The target is the positive regulator of CheA protein activity from Sandaracinus amylolyticus.

Target sequence: MSDEIDDTLAAELARRALEIARPAAPLVRARRAALLLVVGTDRVLLPAQVARAVAPLAHLTPIPFAEPHVAGLTARRGRAIPVFHLRVLLGLPLSQLPETSRVIVLDAPGEPALAVDALGDDDLPEDDALRPPPDTMAAASRALVRGTTEDGRLVLDVPALLSSPRLTIDVGPRAARR

Starting minibinder sequence: DLDDYPELSRQEFNVRIPYEGEYKDARIRAEIFEFEYDGEIGYLLVMDLYLTENGERIYHVATYVSD

Folding the sequences together gives this model.
Amino acid sequence: MSDEIDDTLAAELARRALEIARPAAPLVRARRAALLLVVGTDRVLLPAQVARAVAPLAHLTPIPFAEPHVAGLTARRGRAIPVFHLRVLLGLPLSQLPETSRVIVLDAPGEPALAVDALGDDDLPEDDALRPPPDTMAAASRALVRGTTEDGRLVLDVPALLSSPRLTIDVGPRAARR
Amino acid sequence: DLDDYPELSRQEFNVRIPYEGEYKDARIRAEIFEFEYDGEIGYLLVMDLYLTENGERIYHVATYVSD
């Protein structure tokens, strides 16, 4: 049998290559994982690190009289968490959720969750690659979108989403109720 | 009935709801109970909705949830 390249030598060459190829700048542009959220015909990107958990849509207890974007309550780890229809938050009409539906639990106080029609994997583009959100979106929905990719995927503005009064049940605007 | 199950949590949420032609303040009380059935652990969610102005309960439901 002929000898193959020694594993020790290969490891040393790889280590030397890593030492030579360590410029600080490329790390700033490393790819970041995203979840691809499907709502109707729209494709929406969420940074993967803000998703605490992903689950099938199971038992969902509707809240009577709630606004259409409020899907209801479900249980997680012994606590009730609020679930919101992402499609309605983004200005689409309420529709029956398909069997492919998923709930994405967000990494935020109260564990608010988004219900979506389907889920996939994607990459999060850099902000300088985004176009402005579509002018055809209502202002309230557009405020939740950081931008749009060249091929029309929406990128959620996570800070805006998590601070939105539309994404909480337990924050009543007592002073601003009128 | 619910005395037979361990209570895991009790949460309250303040909401505004359209009720009788007005938007009113209301309070959701969500209670999670644990139960075991046929070797499986499950959860029961009990939800009540109260009007803040007079404490009237205007909704009550109990439902099985899993996870």
């Amino acid at each position: 049998m002929s000898d193959e390249i020694d594993d020790t030598l290969a490891a040393e060459l790889a280590r030397r290559a890593l030492e030579i190829a360590r410029p600080a700048a490329p790390l700033v542009r490393a790819r970041r994982a995203a979840l691809l959220l499907v709502v109707g015909t729209d494709r929406v990107l969420l940074p993967a690190q803000v998703a605490r958990a992903v689950a099938p849509l199971a038992h969902l207890t509707p809240i009577p009289f709630a606004e259409p974007h409020v899907a209801g309550l479900t249980a997680r780890r012994g606590r009730a968490i609020p679930v919101f229809h992402l499609r309605v938050l983004l200005g689409l009409p309420l529709s029956q959720l398909p069997e492919t539906s998923r709930v994405i639990v967000l990494d935020a106080p109260g564990e608010p969750a988004l219900a979506v029609d389907a889920l996939g994997d994607d990459d999060l583009p850099e902000d300088d690659a985004l176009r402005p959100p579509p002018d055809t979106m209502a202002a309230a929905s557009r405020a939740l979108v950081r931008g749009t990719t060249e091929d029309g995927r929406l990128v959620l503005d996570v800070p805006a989403l998590l601070s939105s009064p539309r994404l909480t049940i337990d924050v009543g605007p007592r002073a601003a109720r009128r | 009935d619910l005395d037979d199950y361990p209570e895991l949590s009790r949460q309250e949420f303040n909401v505004r709801i359209p009720y009788e032609g007005e938007y009113k303040d209301a309070r959701i009380r969500a209670e999670i109970f644990e139960f075991e059935y046929d070797g499986e652990i499950g959860y029961l969610l009990v939800m009540d909705l109260y009007l803040t102005e007079n404490g009237e309960r205007i909704y009550h439901v109990a439902t099985y949830v899993s996870d």

All structures and binding outcomes described here are in silico predictions from a model, not measurements.

The first trial replaces binder tyrosine 59 with methionine, which our computational screen predicts to leave binding about unchanged. Both side chains, on the binder's fourth strand, rest against target Pro64, suggesting that this contact needs nonpolar surface more than a ring. Binder Tyr19 loses contact with target Phe65, and binder Tyr23 its hydrogen bond to target Glu67, at no evident cost. The starting sequence remains the working design.

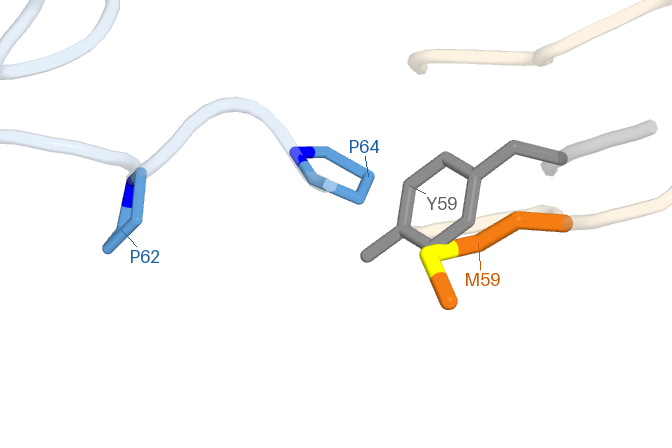
Tyrosine 59 to methionine near target Pro62 and Pro64, with the old side chain in gray, the new one in orange and target residues in blue. The close-ups each come from a single predicted structure, whose polar contacts are dashed; the text counts only contacts that most of the models share.

With isoleucine 17 changed to tryptophan, predicted association is disfavored relative to the working design. Ile17, on the first strand, lies against target Phe65, and the larger indole reaches Pro64 as well. Binder Tyr43 gains contacts with target Ala75, Arg77 and Gly78, but binder Tyr19 and Leu49 both lose Phe65. The added bulk may displace its neighbors from that ring. Ile17 stays.

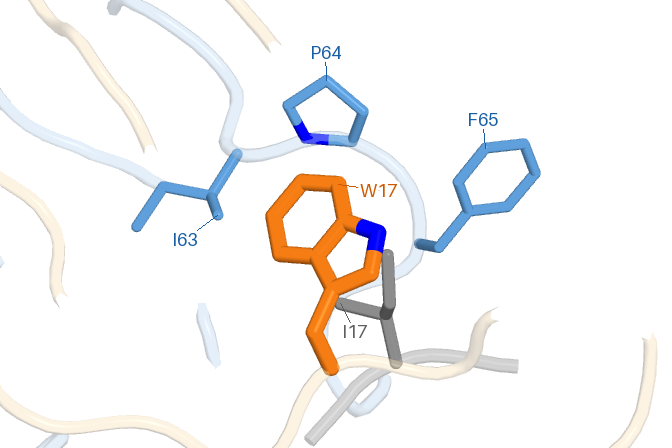
Isoleucine 17 to tryptophan, with target Ile63, Pro64 and Phe65.

Serine 9 to glutamine is a predicted loss for binding. Ser9, on the first strand, hydrogen-bonds to the backbone of target Gly78. The variant cannot be placed on the target with confidence, so its contacts are unknown. Glutamine can also form hydrogen bonds, but may be too long for a spacing that suits serine. The replacement is dropped.

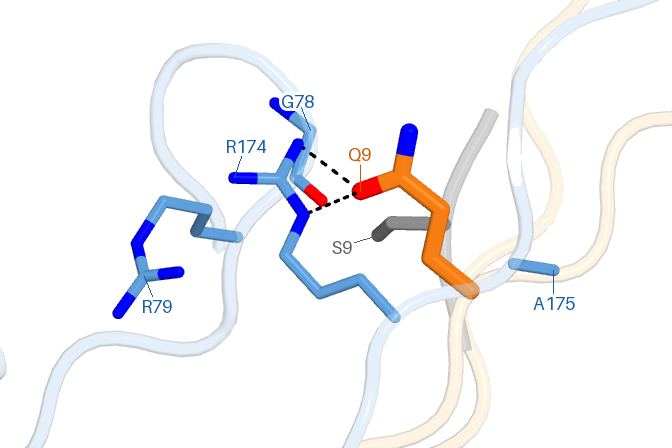
Serine 9 to glutamine, with target Gly78, Arg79, Arg174 and Ala175.

The screen predicts little change in binding for methionine 47 to leucine. From the third strand, Met47 touches target Ile63 and Leu73, whereas the shorter, branched leucine meets Thr61 instead. Three other contacts disappear: binder Tyr23 with target Glu67, binder Ile28 with target Ile63, and binder Val65 with target His59. These losses do not explain the even result, and Met47 is retained.

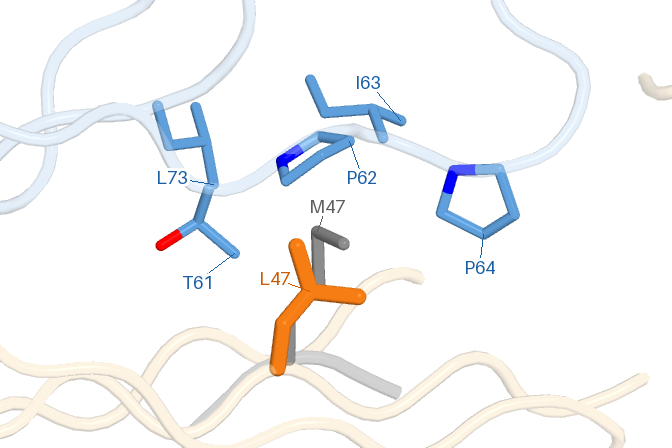
Methionine 47 to leucine, with target Thr61, Pro62, Ile63, Pro64 and Leu73.

For the binder carrying glutamate 12 to phenylalanine, modelled association is favored over the working design. Glu12, on the first strand, only grazes target Asp170, and Phe12 has no consistent partner. The new contacts arise on the third strand, where binder Tyr43 settles against target Ala75, Arg77 and Gly78. Any benefit appears indirect, and since the same contacts accompanied Trp17, they do not by themselves account for it. Phe12 enters the working design.

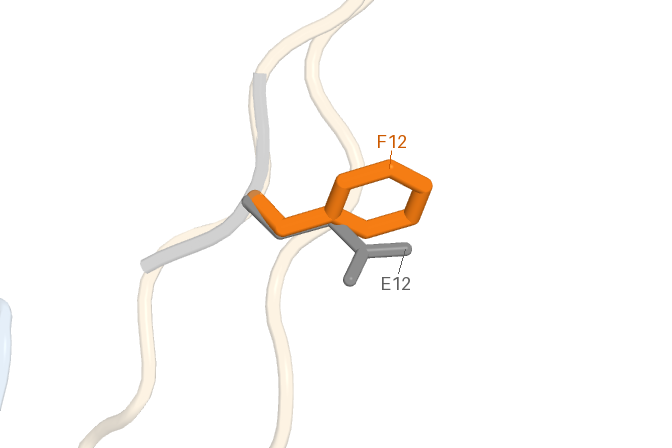
Glutamate 12 to phenylalanine, with no target residue close enough to be drawn.

Leucine 45 to tyrosine is computed to be a large loss for binding. Leu45, on the third strand, fits against target Thr61, Leu73 and Thr74, and the variant yields no reliable bound structure. A plausible inference is that this patch accommodates an aliphatic side chain but lacks room for a longer, rigid ring ending in a hydroxyl. Leu45 stays.

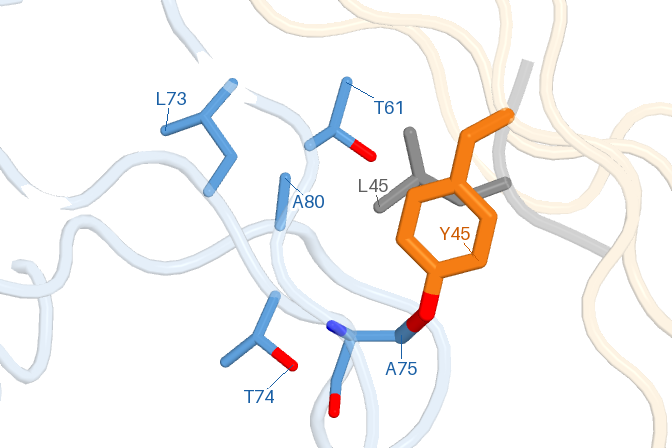
Leucine 45 to tyrosine, with target Thr61, Leu73, Thr74, Ala75 and Ala80.

In the screen, serine 66 to proline is predicted to strengthen binding. Ser66, in the loop after the last strand, makes only marginal contact with target His59, while proline sits against it. The proline ring offers nonpolar surface to the imidazole and restricts the backbone, which may steady the end of the chain. Pro66 joins Phe12 in the working design.

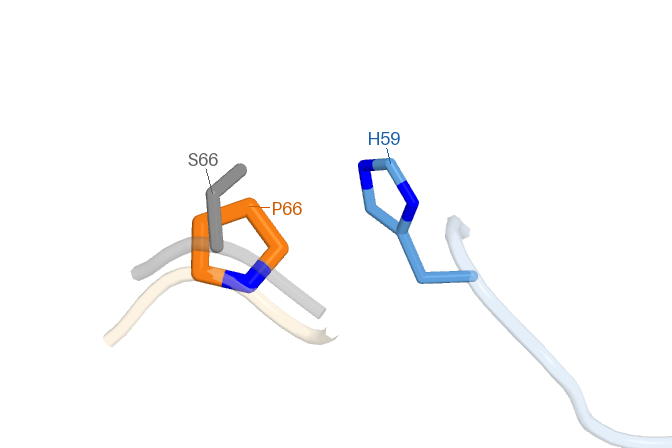
Serine 66 to proline, with target His59.

With aspartate 25 changed to asparagine, predicted association is on par with the working design. Asp25, on the second strand, has no persistent target contact, and Asn25 merely brushes target Ala176. The charge at this peripheral position seems to matter little, and the replacement is not adopted.

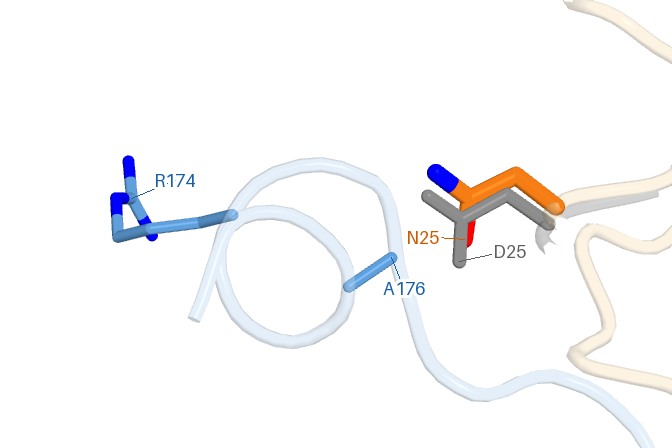
Aspartate 25 to asparagine, with target Arg174 and Ala176.

Phenylalanine 13 to arginine, together with isoleucine 58 to lysine, is a large predicted loss for binding. On the first strand, Arg13 still lies against target Ile169, as Phe13 does. On the fourth, Lys58 gives up the faint contact of Ile58 with target Phe65. Binder Tyr19 also loses Phe65, and binder Thr63 loses target His59. Both replacements put positive charge near hydrophobic target residues, a likely penalty, although the trial cannot divide the cost between them. Neither is kept.

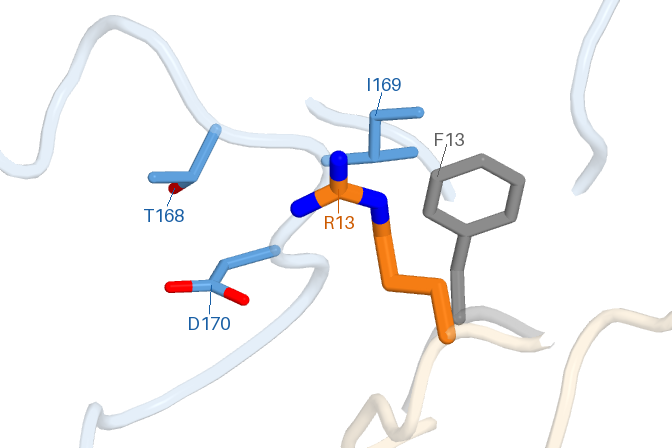
Phenylalanine 13 to arginine, with target Thr168, Ile169 and Asp170.

The screen predicts stronger binding for valine 15 to leucine combined with proline 18 to tyrosine, both on the first strand. Val15 grazes target Ile169 and Val171, and Leu15 is just as lightly engaged with target Ile63 and Ala66. Pro18 rests on target Phe65, whereas Tyr18 forms a backbone-to-backbone hydrogen bond with it. Leaving proline frees an amide hydrogen and relaxes the backbone, which may help this pairing if the new side chain also fits.

Elsewhere, binder Phe13 gains target Ala80 and binder Ile58 closes on target Phe65, while binder Leu45 and Met47 lose target Thr61 and binder Leu49 loses Phe65. Neither replacement is tested alone, so the credit belongs to the pair, and both enter the working design.

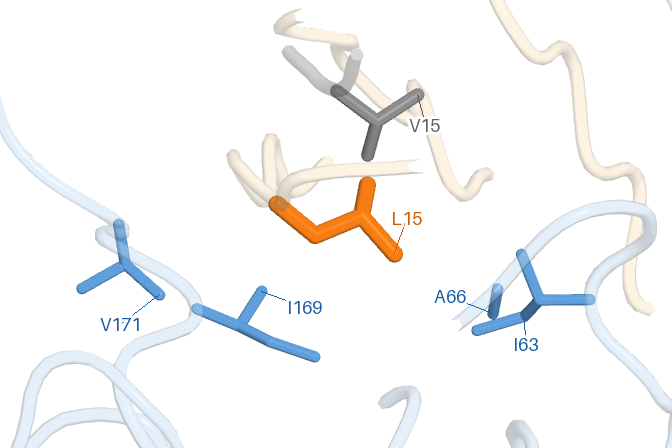
Valine 15 to leucine, with target Ile63, Ala66, Ile169 and Val171.

For the binder carrying phenylalanine 12 to aspartate, modelled association roughly matches that of the working design. Either residue only skims target Asp170 and Val171. Because an acidic side chain does about as well as the ring here, the earlier gain at this position is hard to attribute to aromatic packing or to removal of negative charge. Phe12 is retained.

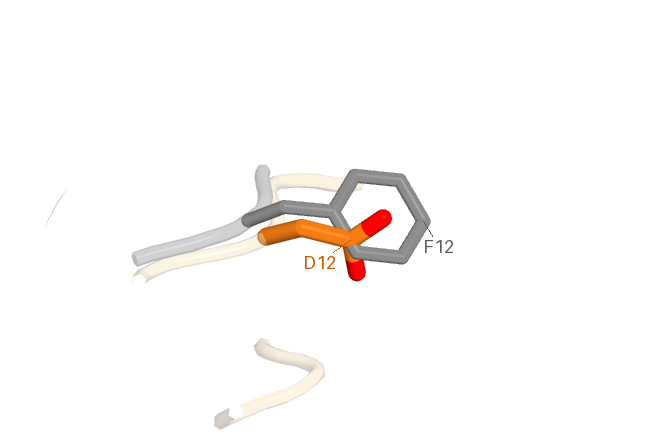
Phenylalanine 12 to aspartate, with no target residue near enough to appear.

Isoleucine 32 to valine is predicted to be binding-neutral. Both side chains, on the second strand, cover target Gly78, Arg79 and Ala80. Valine keeps the branched, nonpolar shape with one carbon fewer, which appears sufficient for this stretch of the target. The working design keeps Ile32.

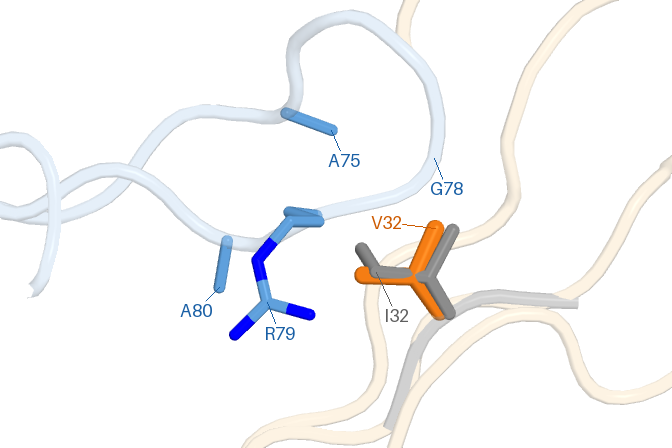
Isoleucine 32 to valine, with target Ala75, Gly78, Arg79 and Ala80.

In the screen, isoleucine 32 to glutamate with methionine 47 to valine is predicted to weaken binding greatly. Glu32 still meets target Gly78 and Arg79 and adds a hydrogen bond to the Arg79 backbone, but loses Ala80. Val47 keeps target Leu73 but loses Ile63, which binder Leu49 picks up. Binder Tyr43 loses both target Ala75 and its hydrogen bond to the Gly78 backbone. Burying a carboxylate, shortening a hydrophobic side chain, or both may outweigh the new bond. The pair is discarded.

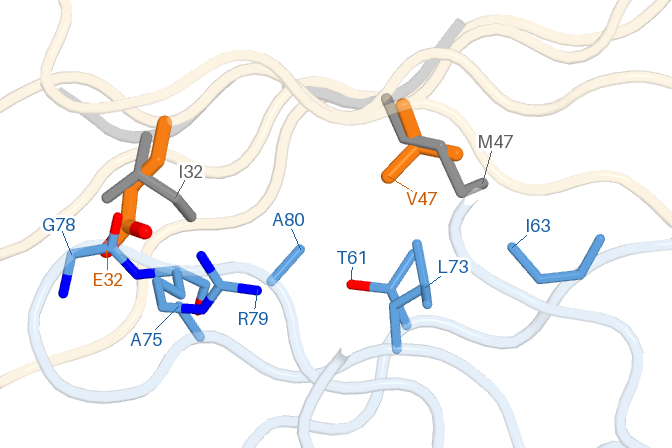
Isoleucine 32 to glutamate and methionine 47 to valine, with target Thr61, Ile63, Leu73, Ala75, Gly78, Arg79 and Ala80.

With isoleucine 32 changed to phenylalanine, predicted association is less favorable than for the working design. The ring keeps target Gly78 but trades Arg79 and Ala80 for Ala75. Binder Tyr43 loses target Ala75, Arg77 and its hydrogen bond to the Gly78 backbone, and a new contact between binder Leu49 and target Phe65 does not compensate. Phe32 probably intrudes on the space used by Tyr43, which the smaller isoleucine and valine leave free. Ile32 stays.

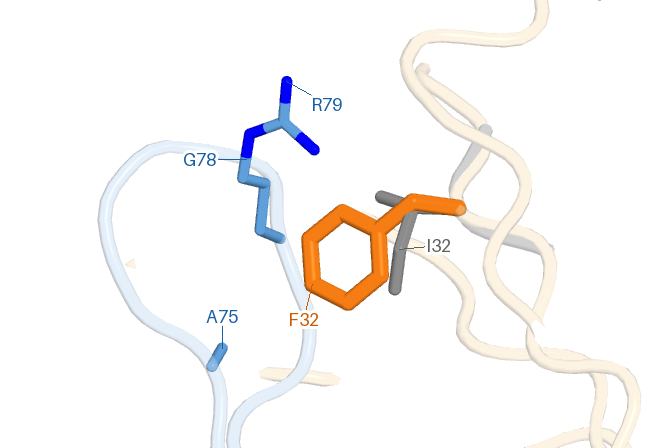
Isoleucine 32 to phenylalanine, with target Ala75, Gly78 and Arg79, the old binder being laid onto the new pose.

Tyrosine 18 to arginine is computed to be a severe loss for binding. Tyr18 pairs through its backbone with target Phe65, and the variant has no dependable pose. Arginine could supply the same backbone groups, so freedom from proline is evidently not enough. The side chain probably matters too, with the uncharged rings of proline and tyrosine suiting the surroundings of Phe65 better than a long, charged chain. Tyr18 is retained.

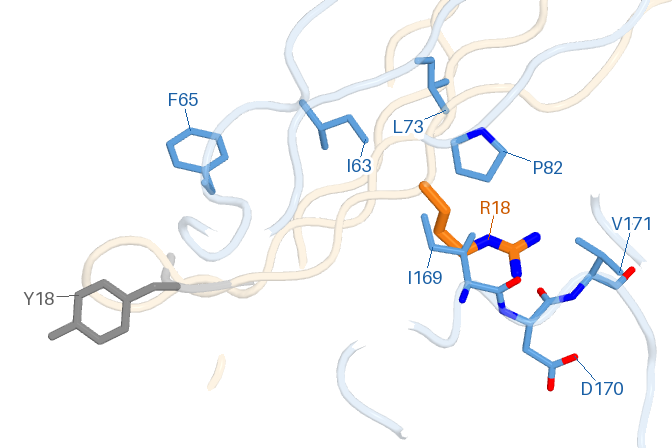
Tyrosine 18 to arginine, with target Ile63, Phe65, Leu73, Pro82, Ile169, Asp170 and Val171, the variant being laid onto the earlier design's pose.

The screen predicts essentially unchanged binding for asparagine 14 to isoleucine. Asn14, on the first strand, lightly touches target Thr168, Ile169 and Asp170. Ile14 makes a firmer contact with target Val171, and binder Phe12 gains target Pro173. This extra nonpolar contact brings no clear benefit, perhaps because it lies at the rim of the interface. The replacement is not adopted.

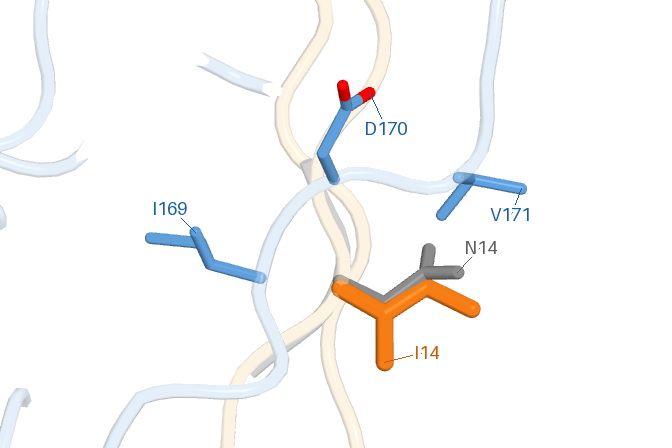
Asparagine 14 to isoleucine, with target Ile169, Asp170 and Val171.

For the binder carrying arginine 16 to leucine and tyrosine 23 to histidine, modelled association is strongly disfavored relative to the working design. Arg16, on the first strand, just reaches target Glu67, and Tyr23, on the second, lies against it. No trustworthy complex emerges for the variant. Removing a positive charge near the glutamate, shrinking the ring beside it, or disturbing the binder's fold could each contribute, and the trial does not separate them. Neither replacement is kept.

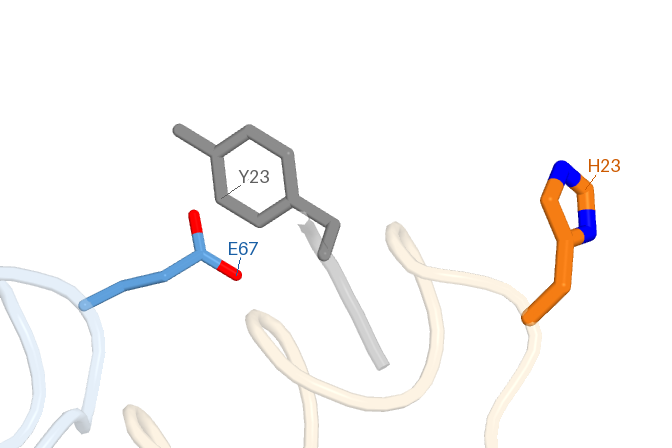
Tyrosine 23 to histidine, with target Glu67, the variant being laid onto the earlier design's pose.

The best design overall carries glutamate 12 to phenylalanine, valine 15 to leucine, proline 18 to tyrosine and serine 66 to proline. It is predicted to bind far better than the starting design, and its interface is modelled with confidence.

Final sequence: DLDDYPELSRQFFNLRIYYEGEYKDARIRAEIFEFEYDGEIGYLLVMDLYLTENGERIYHVATYVPD

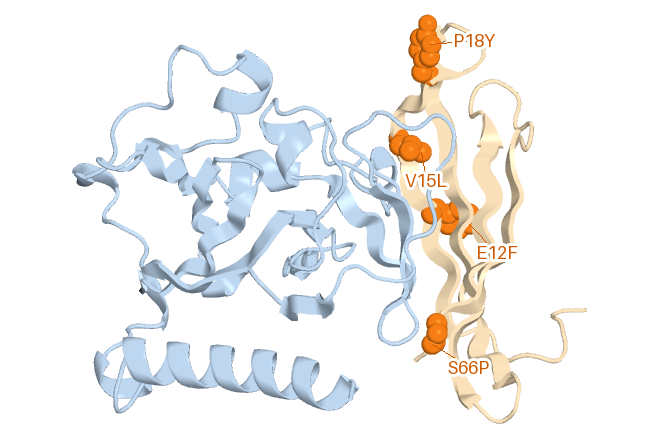
The whole final complex, with the target in pale blue, the binder in pale orange and the side chains that differ from the start as orange spheres.

Against this target, the predictions favor closely fitted nonpolar side chains supported by hydrogen bonds to the target backbone. Around target Pro64 and Phe65, they favor binder Ile17, Tyr19, Ile58 and a tyrosine or methionine at 59, with Tyr18, adopted alongside Leu15, supplying the backbone pairing. Target Ile63 and Leu73 are covered by the medium-sized hydrophobic side chains of binder Ile28, Leu45 and Met47, and leucine is tolerated at 47.

Along target Ala75 to Ala80, the preferred arrangement has binder Ser9 and Tyr43 bonding to the Gly78 backbone, binder Gln11 bonding to the Ala80 backbone, and a compact isoleucine or valine at 32. Binder Phe13 spans target Ala80, Pro82 and Ile169, binder Val65 and Pro66 cover target His59, and binder Arg16 and Tyr23 are best left in place near target Glu67. Binder positions 12, 14 and 25 look more permissive.

The predictions disfavor bulkier aromatic residues at binder positions 17, 32 and 45, glutamine at 9 and arginine at 18. Charges at 13, 32 and 58 also warrant caution, although each is tested only as part of a pair. An added contact or hydrogen bond is no guarantee of better predicted binding, particularly when neighboring residues lose theirs.